The target is a DUF3558 domain-containing protein from Mycobacteroides, and the sequence used here may be just one domain of it.

Target sequence: MAYTAEEIRSWGVDPSKVEDTATRGLEYRGCVWTADGWAIEQGVINNPISDYLNTPVYPGSRAEKIGGLDGVVYQSPATGDSMCTAALPSQQATVHVIVSIYNEKRGRKAAPDLCAKAVEVATFVATKLPK

Starting minibinder, 69 residues: MFDVKVEGDTVTIYYKKTGETFNVPKSDLISKVKEYKKKINEDDTMDNLELWRIFTFVLEFVLIEEAKQ

Modelled complex:
Amino acid sequence: MAYTAEEIRSWGVDPSKVEDTATRGLEYRGCVWTADGWAIEQGVINNPISDYLNTPVYPGSRAEKIGGLDGVVYQSPATGDSMCTAALPSQQATVHVIVSIYNEKRGRKAAPDLCAKAVEVATFVATKLPK
Amino acid sequence: MFDVKVEGDTVTIYYKKTGETFNVPKSDLISKVKEYKKKINEDDTMDNLELWRIFTFVLEFVLIEEAKQ
Repeated sequence: MAYTAEEIRSWGVDPSKVEDTATRGLEYRGCVWTADGWAIEQGVINNPISDYLNTPVYPGSRAEKIGGLDGVVYQSPATGDSMCTAALPSQQATVHVIVSIYNEKRGRKAAPDLCAKAVEVATFVATKLPK
Repeated sequence: MFDVKVEGDTVTIYYKKTGETFNVPKSDLISKVKEYKKKINEDDTMDNLELWRIFTFVLEFVLIEEAKQ
């Protein structure tokens, strides 16, 4: 999905600091944008959203209505409180919004509440998804 | 940015930007996540961020697929 620089900036990250995160072999495509020690990634993976709920992989995952869609919010044990994802169903795929603190010193000071930001951005993303 | 292949107990990750290839046993993926998180905190480069991210993503993919088995 394409976003304008103004839309990206409204998320609190720098639209000029973008990298393509496409990963062949996992059928994933996306982009990551950075700010001061923290980042937002938005991507699409060819997995059903049911993979992210009621699974030992994400023991605290929760269903949440996001932008009118049946979404999931989760954190990975591997990254703990340094990452939070809000996920949306789109057809048979999952759309991720991942908010992370990659640099602990700068990012802990600069980053918003990660899960709240993930849901905020995912709410915007939901308006862009095909019906 | 990355090519990933999962074969048996081994993951191969090709980082297109640098030409680097990682052959990592599934059991070592969590160690790789921790390694690159530490590297970012010591040297805040986009490459270290991208590696932290890919090892995290591959680990989670492997765990999800194993949970379905």

The site spreads over several target strands and their neighboring loops and helices. The binder's first strand makes backbone hydrogen bonds with target A22 and R24, and its first helix meets the target around Y102, N103 and E104. Its second helix runs across the site, from target E19 past M83 to V57 and Y58.

All structures and outcomes here are computed predictions, untested by experiment. Each candidate is built on the best design so far, called the working design, and its substitutions are carried forward only if they improve on it.

I30K/E60M produces no real change in predicted binding, so the starting sequence remains the working design. In the first helix, lysine loses the contact that I30 makes with target A78. In the second, methionine still rests against target Y58 and S76 but cannot keep glutamate's hydrogen bonds to them. Those bonds seem dispensable, unless the two substitutions offset each other.

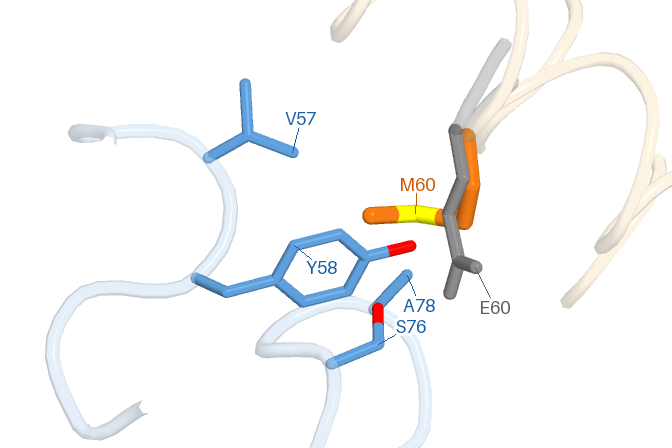
E60M, with the old side chain in gray, the new one in orange, and target V57, Y58, S76 and A78 in blue. These views use one predicted model apiece and draw its polar contacts as dashes; the text counts only contacts that most of the models share.

Carrying W52Y/I64W, the modelled complex appears far less stable than with the working design. Both second-helix positions lose ground. Binder W52 touches target T79, M83, S100, I101 and Y102, whereas tyrosine keeps only Y102. Binder I64 fits against target D51, Y52, V57 and Y58, whereas the bulkier tryptophan merely grazes N47. Either loss could drive the decline.

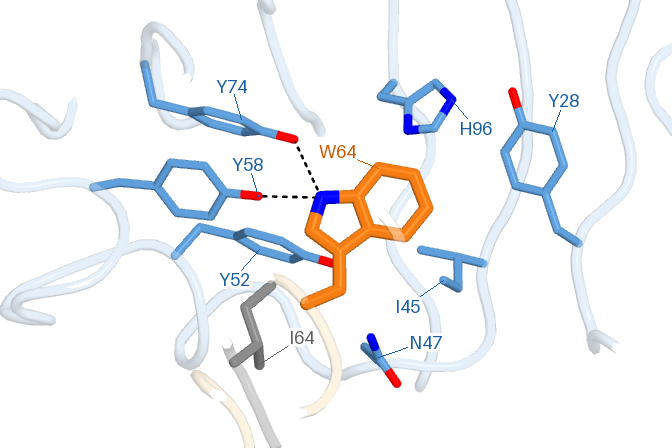
I64W among target Y28, I45, N47, Y52 and Y58.

The predicted interface for I40L is better, and this candidate becomes the working design. Leucine, in the first helix, stays against target Y102 but gives up isoleucine's contact with N103, while binder D44 gains a contact with target Y102. Moving the side chain's branch point may let this region settle around the aromatic ring.

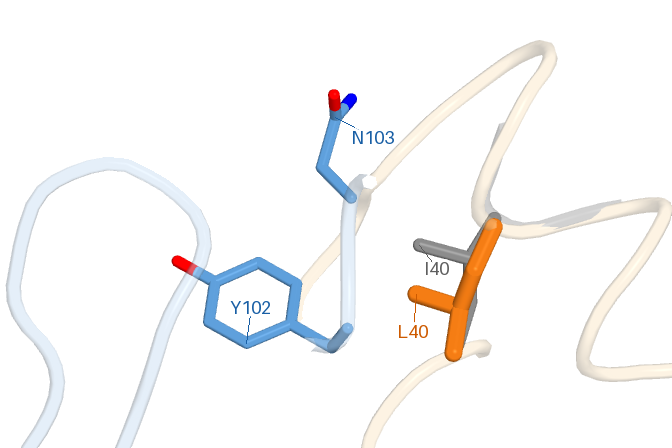
I40L beside target Y102 and N103.

What L49F produces is weaker predicted binding. Leucine at this second-helix position touches only target Y102, and phenylalanine adds V32, T34 and A39. However, binder K37 and N41 lose hydrogen bonds to target S82 and the E104 backbone, respectively. The ring may be gaining contacts at the expense of its neighbors' fit.

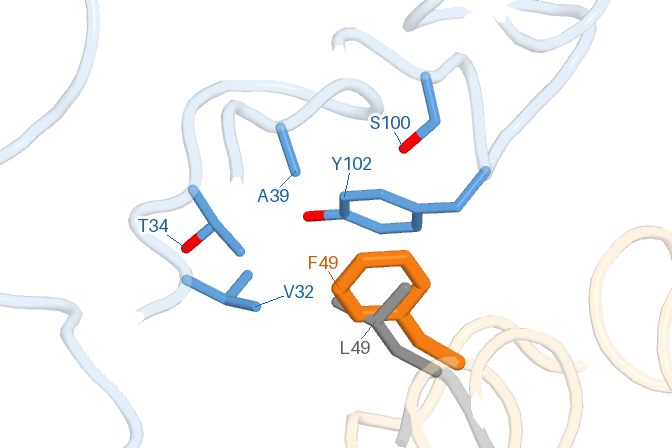
L49F with target V32, T34, A39, S100 and Y102.

With I64V, the computed complex appears about as stable as before, so isoleucine stays. Valine, one carbon smaller, loses target Y52 but holds on to D51, V57 and Y58. A compact, branched hydrophobic residue seems sufficient for this patch.

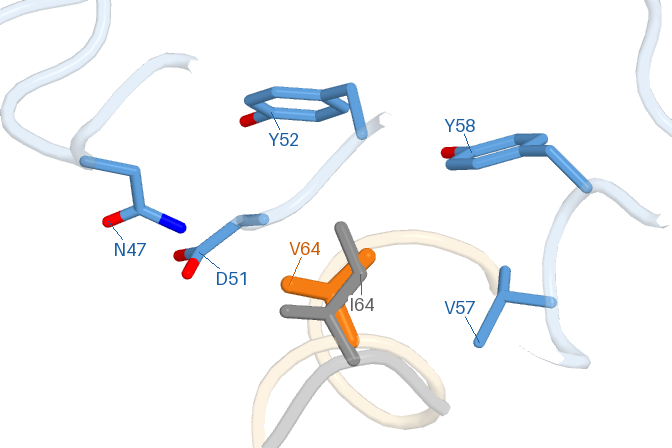
I64V near target D51, Y52, V57 and Y58.

For K37F/I54A, the interface is predicted to be worse than the working design's. Binder K37, in the first helix, hydrogen-bonds to target S82 and the I101 backbone and forms a salt bridge with E104. Phenylalanine occupies the same area but can make none of these bonds. Alanine, in the second helix, loses the contact of I54 with target T23, so the cost cannot be assigned to either substitution alone.

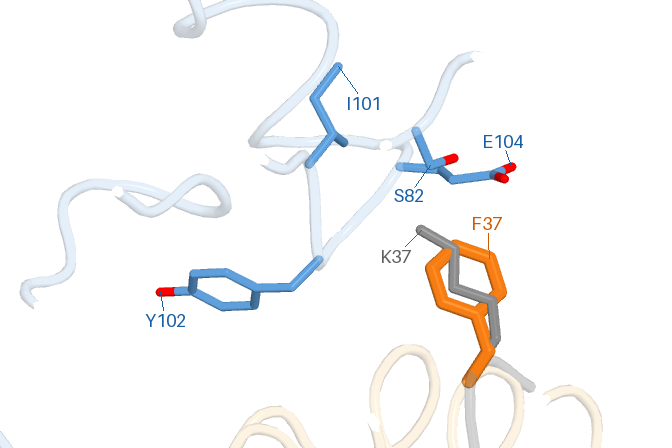
K37F with target S82, I101, Y102 and E104.

R53S/L63I produces much weaker predicted binding. From the second helix, binder R53 reaches target T21 and pairs its positive charge with E41, which the short, neutral serine hardly reaches. Position 63 touches target V57 with either side chain. The lost salt bridge is therefore the likelier cause, although neither substitution is tested alone.

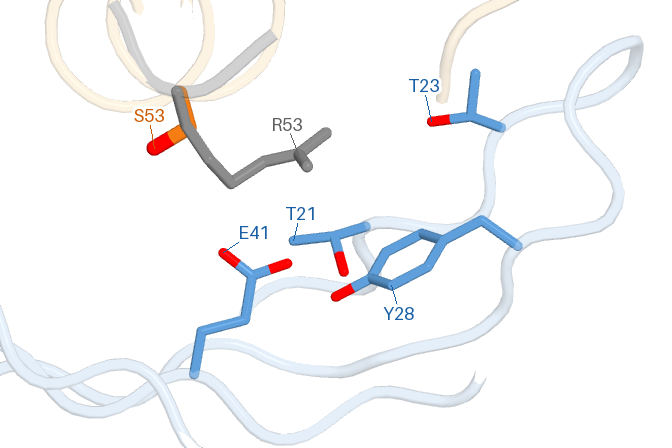
R53S facing target T21, T23, Y28 and E41.

Carrying D44Q/F61Q, the modelled complex appears more stable, and both substitutions join the working design. In the loop between the binder's helices, Q44 gives up aspartate's salt bridge with target R106, keeps a hydrogen bond to N103 and adds one to D36. In the second helix, Q61 retains phenylalanine's contact with target L26, adds I45 and hydrogen-bonds to N47. Glutamine's amide can both donate and accept hydrogen bonds, which may suit both places, though their separate contributions are unknown.

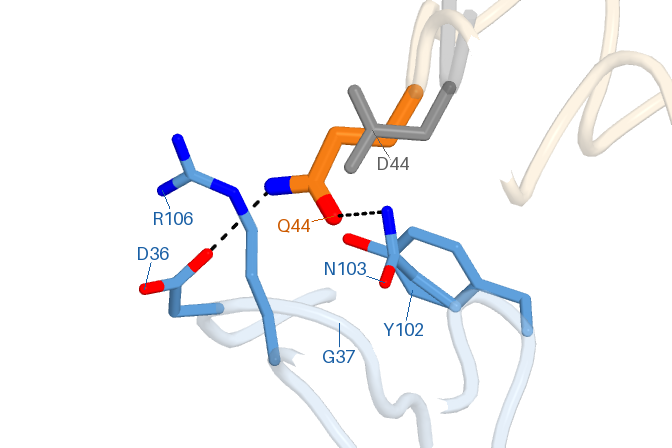
D44Q with target D36, G37, Y102, N103 and R106.

The predicted interface for F57Q is about equal to the working design's, and phenylalanine is retained. Glutamine at this second-helix position still meets target L26 and Y28, although both it and binder Q61 lose touch with target I45. An aromatic ring does not seem essential here.

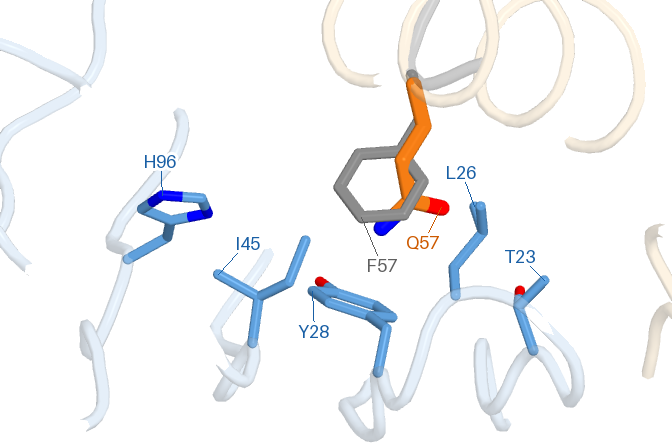
F57Q near target L26, Y28 and I45.

What L49I produces is weaker binding in the prediction. Isoleucine touches target Y102 just as leucine does, while hydrogen bonds elsewhere are both gained and lost, so the contacts offer no clear explanation. As with L49F, binder K37 loses its bond to target S82, hinting that shape at position 49 affects how the first helix sits.

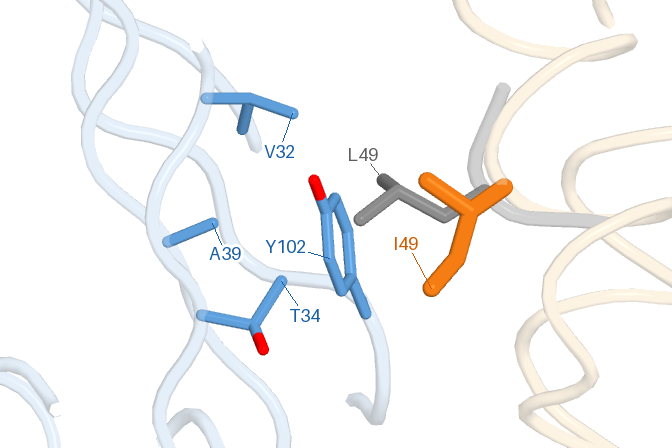
L49I with target V32, T34, A39 and Y102.

With D3A/K17R, the computed complex appears far less stable. On the binder's first strand, D3 lies against target R24, which alanine only brushes. In a binder loop, arginine loses the faint contact of K17 with target E19. Binder M1 and F2 also lose their backbone hydrogen bonds to target A22. Removing a negative charge beside target R24 may loosen the strand pairing, but K17R could contribute too.

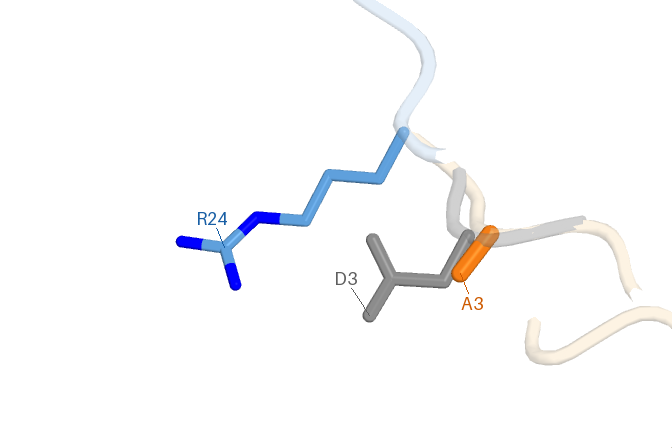
D3A beside target R24.

For L63W, the interface is predicted to be better, and tryptophan enters the working design. Leucine touches only target V57, while the broad indole ring also covers P77 and A78, plausibly burying more nonpolar surface. Elsewhere, binder K17 gains a salt bridge with target E19, which may help as well.

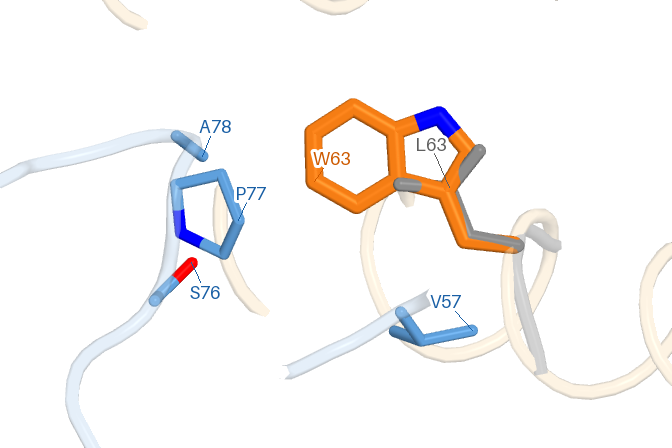
L63W with target V57, S76, P77 and A78.

F2W leaves predicted binding essentially unaltered and is not carried forward. Either residue touches target T23 and makes the same backbone hydrogen bonds with A22 and R24. This strand position seems to work largely through its backbone, so a larger ring adds little.

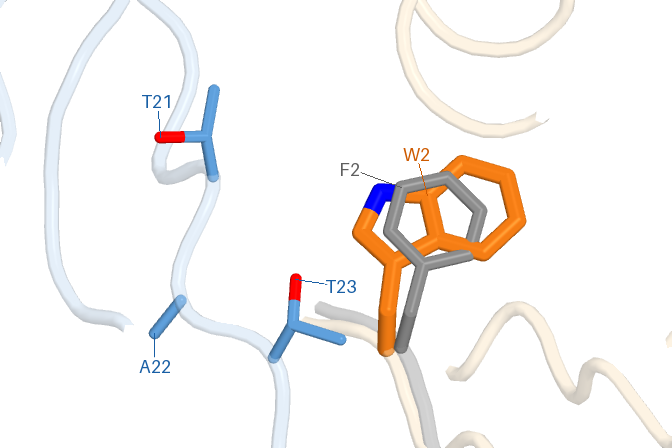
F2W alongside target T21, A22 and T23.

Carrying T56Q, the modelled complex appears less stable than with the working design. Glutamine keeps threonine's contacts with target T79 and M83. However, binder W52, one helical turn away, loses target S82 and I101, and binder K17 loses its salt bridge. The longer side chain may nudge the tryptophan out of position.

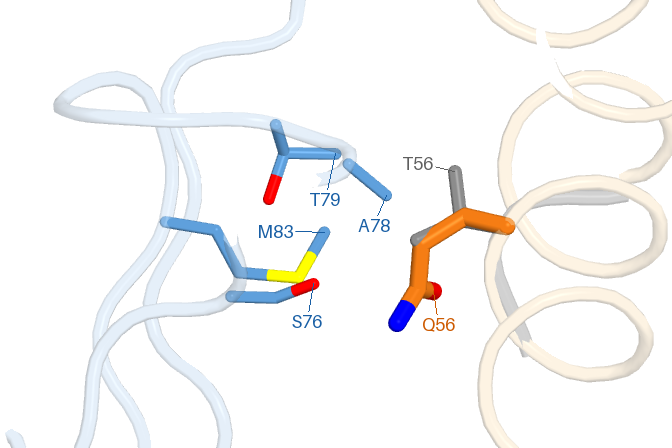
T56Q near target S76, A78, T79 and M83.

The predicted interface for E50L is on a par with the working design's, so glutamate stays. In the second helix, leucine replaces a negative charge close to target E19 with a neutral contact. Relieving that repulsion brings no evident gain, perhaps because solvent already screens the charges.

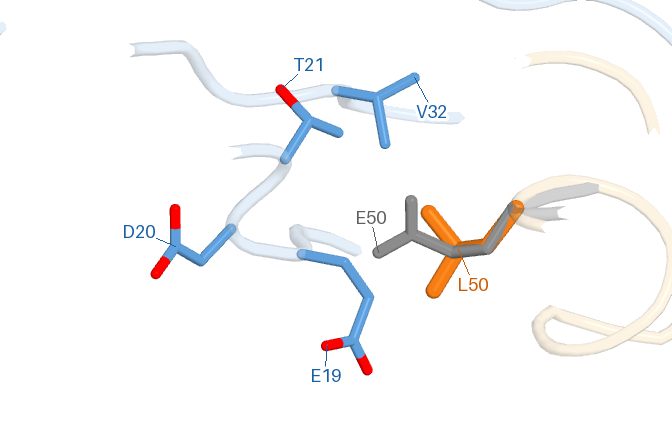
E50L with target E19, D20, T21 and V32.

What W52N produces is far weaker predicted binding. Tryptophan spans target T79, S82, M83, S100, I101 and Y102, whereas the small, polar asparagine makes no lasting contact. Binder K37 also stops resting against target Y102 and E104. This single substitution suggests that the large ring anchors the region, consistent with the result for W52Y/I64W.

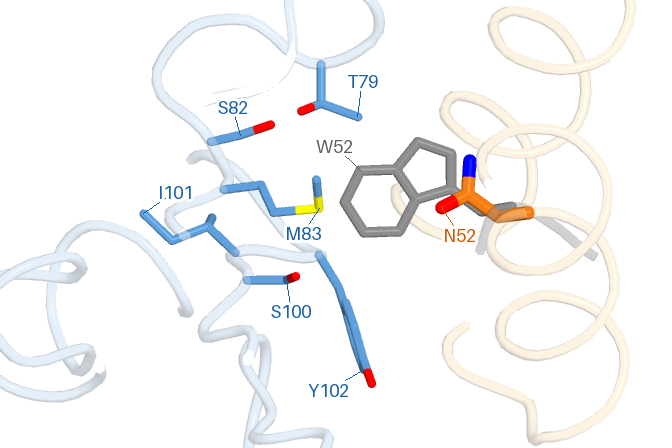
W52N among target T79, S82, M83, S100, I101 and Y102.

With L40T, the computed complex appears less stable, and leucine is kept. Threonine still touches target Y102 and hydrogen-bonds to its backbone, but the backbone bond to N103 disappears. Binder Q44 also loses its hydrogen bonds to target D36 and N103, while gaining one to R106. Threonine and isoleucine both branch next to the backbone and both trail leucine here, so shape may matter as well as polarity.

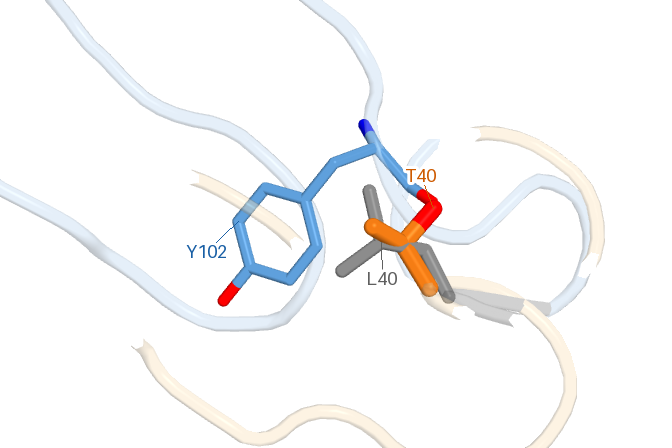
L40T beside target Y102.

The best design overall carries I40L/D44Q/F61Q/L63W. It is predicted to bind far better than the starting design, and its interface is modelled with confidence.

Final sequence: MFDVKVEGDTVTIYYKKTGETFNVPKSDLISKVKEYKKKLNEDQTMDNLELWRIFTFVLEQVWIEEAKQ

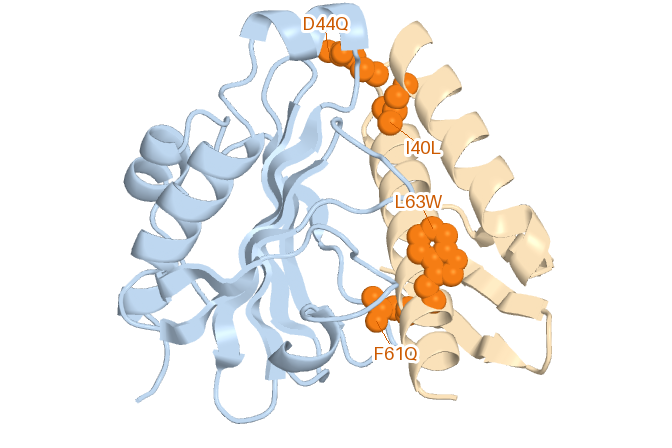
The whole final complex, with the target in pale blue, the binder in pale orange and the side chains that differ from the start as orange spheres.

The predictions favor a binder that sets a tryptophan at position 52 against the target surface around M83 and Y102, supported by leucines at 40 and 49 and a compact threonine at 56. They also favor a second tryptophan, at 63, over target V57, P77 and A78. The evidence for polar side chains comes from paired substitutions and is less direct. It points to binder K37 and R53 opposite target E104 and E41, glutamines at binder positions 44 and 61, and binder D3 beside target R24 with the strand's backbone hydrogen bonds intact.

Binder positions 2, 30, 50, 57 and 60 tolerate the alternatives tried, and 64 accepts isoleucine or valine. The changes to avoid, according to the predictions, are shrinking W52, placing a branch next to the backbone at 40 or 49, and enlarging 49 or 56. Removing the charges at 3, 37 or 53, or putting a bulky ring at 64, is probably unfavorable too.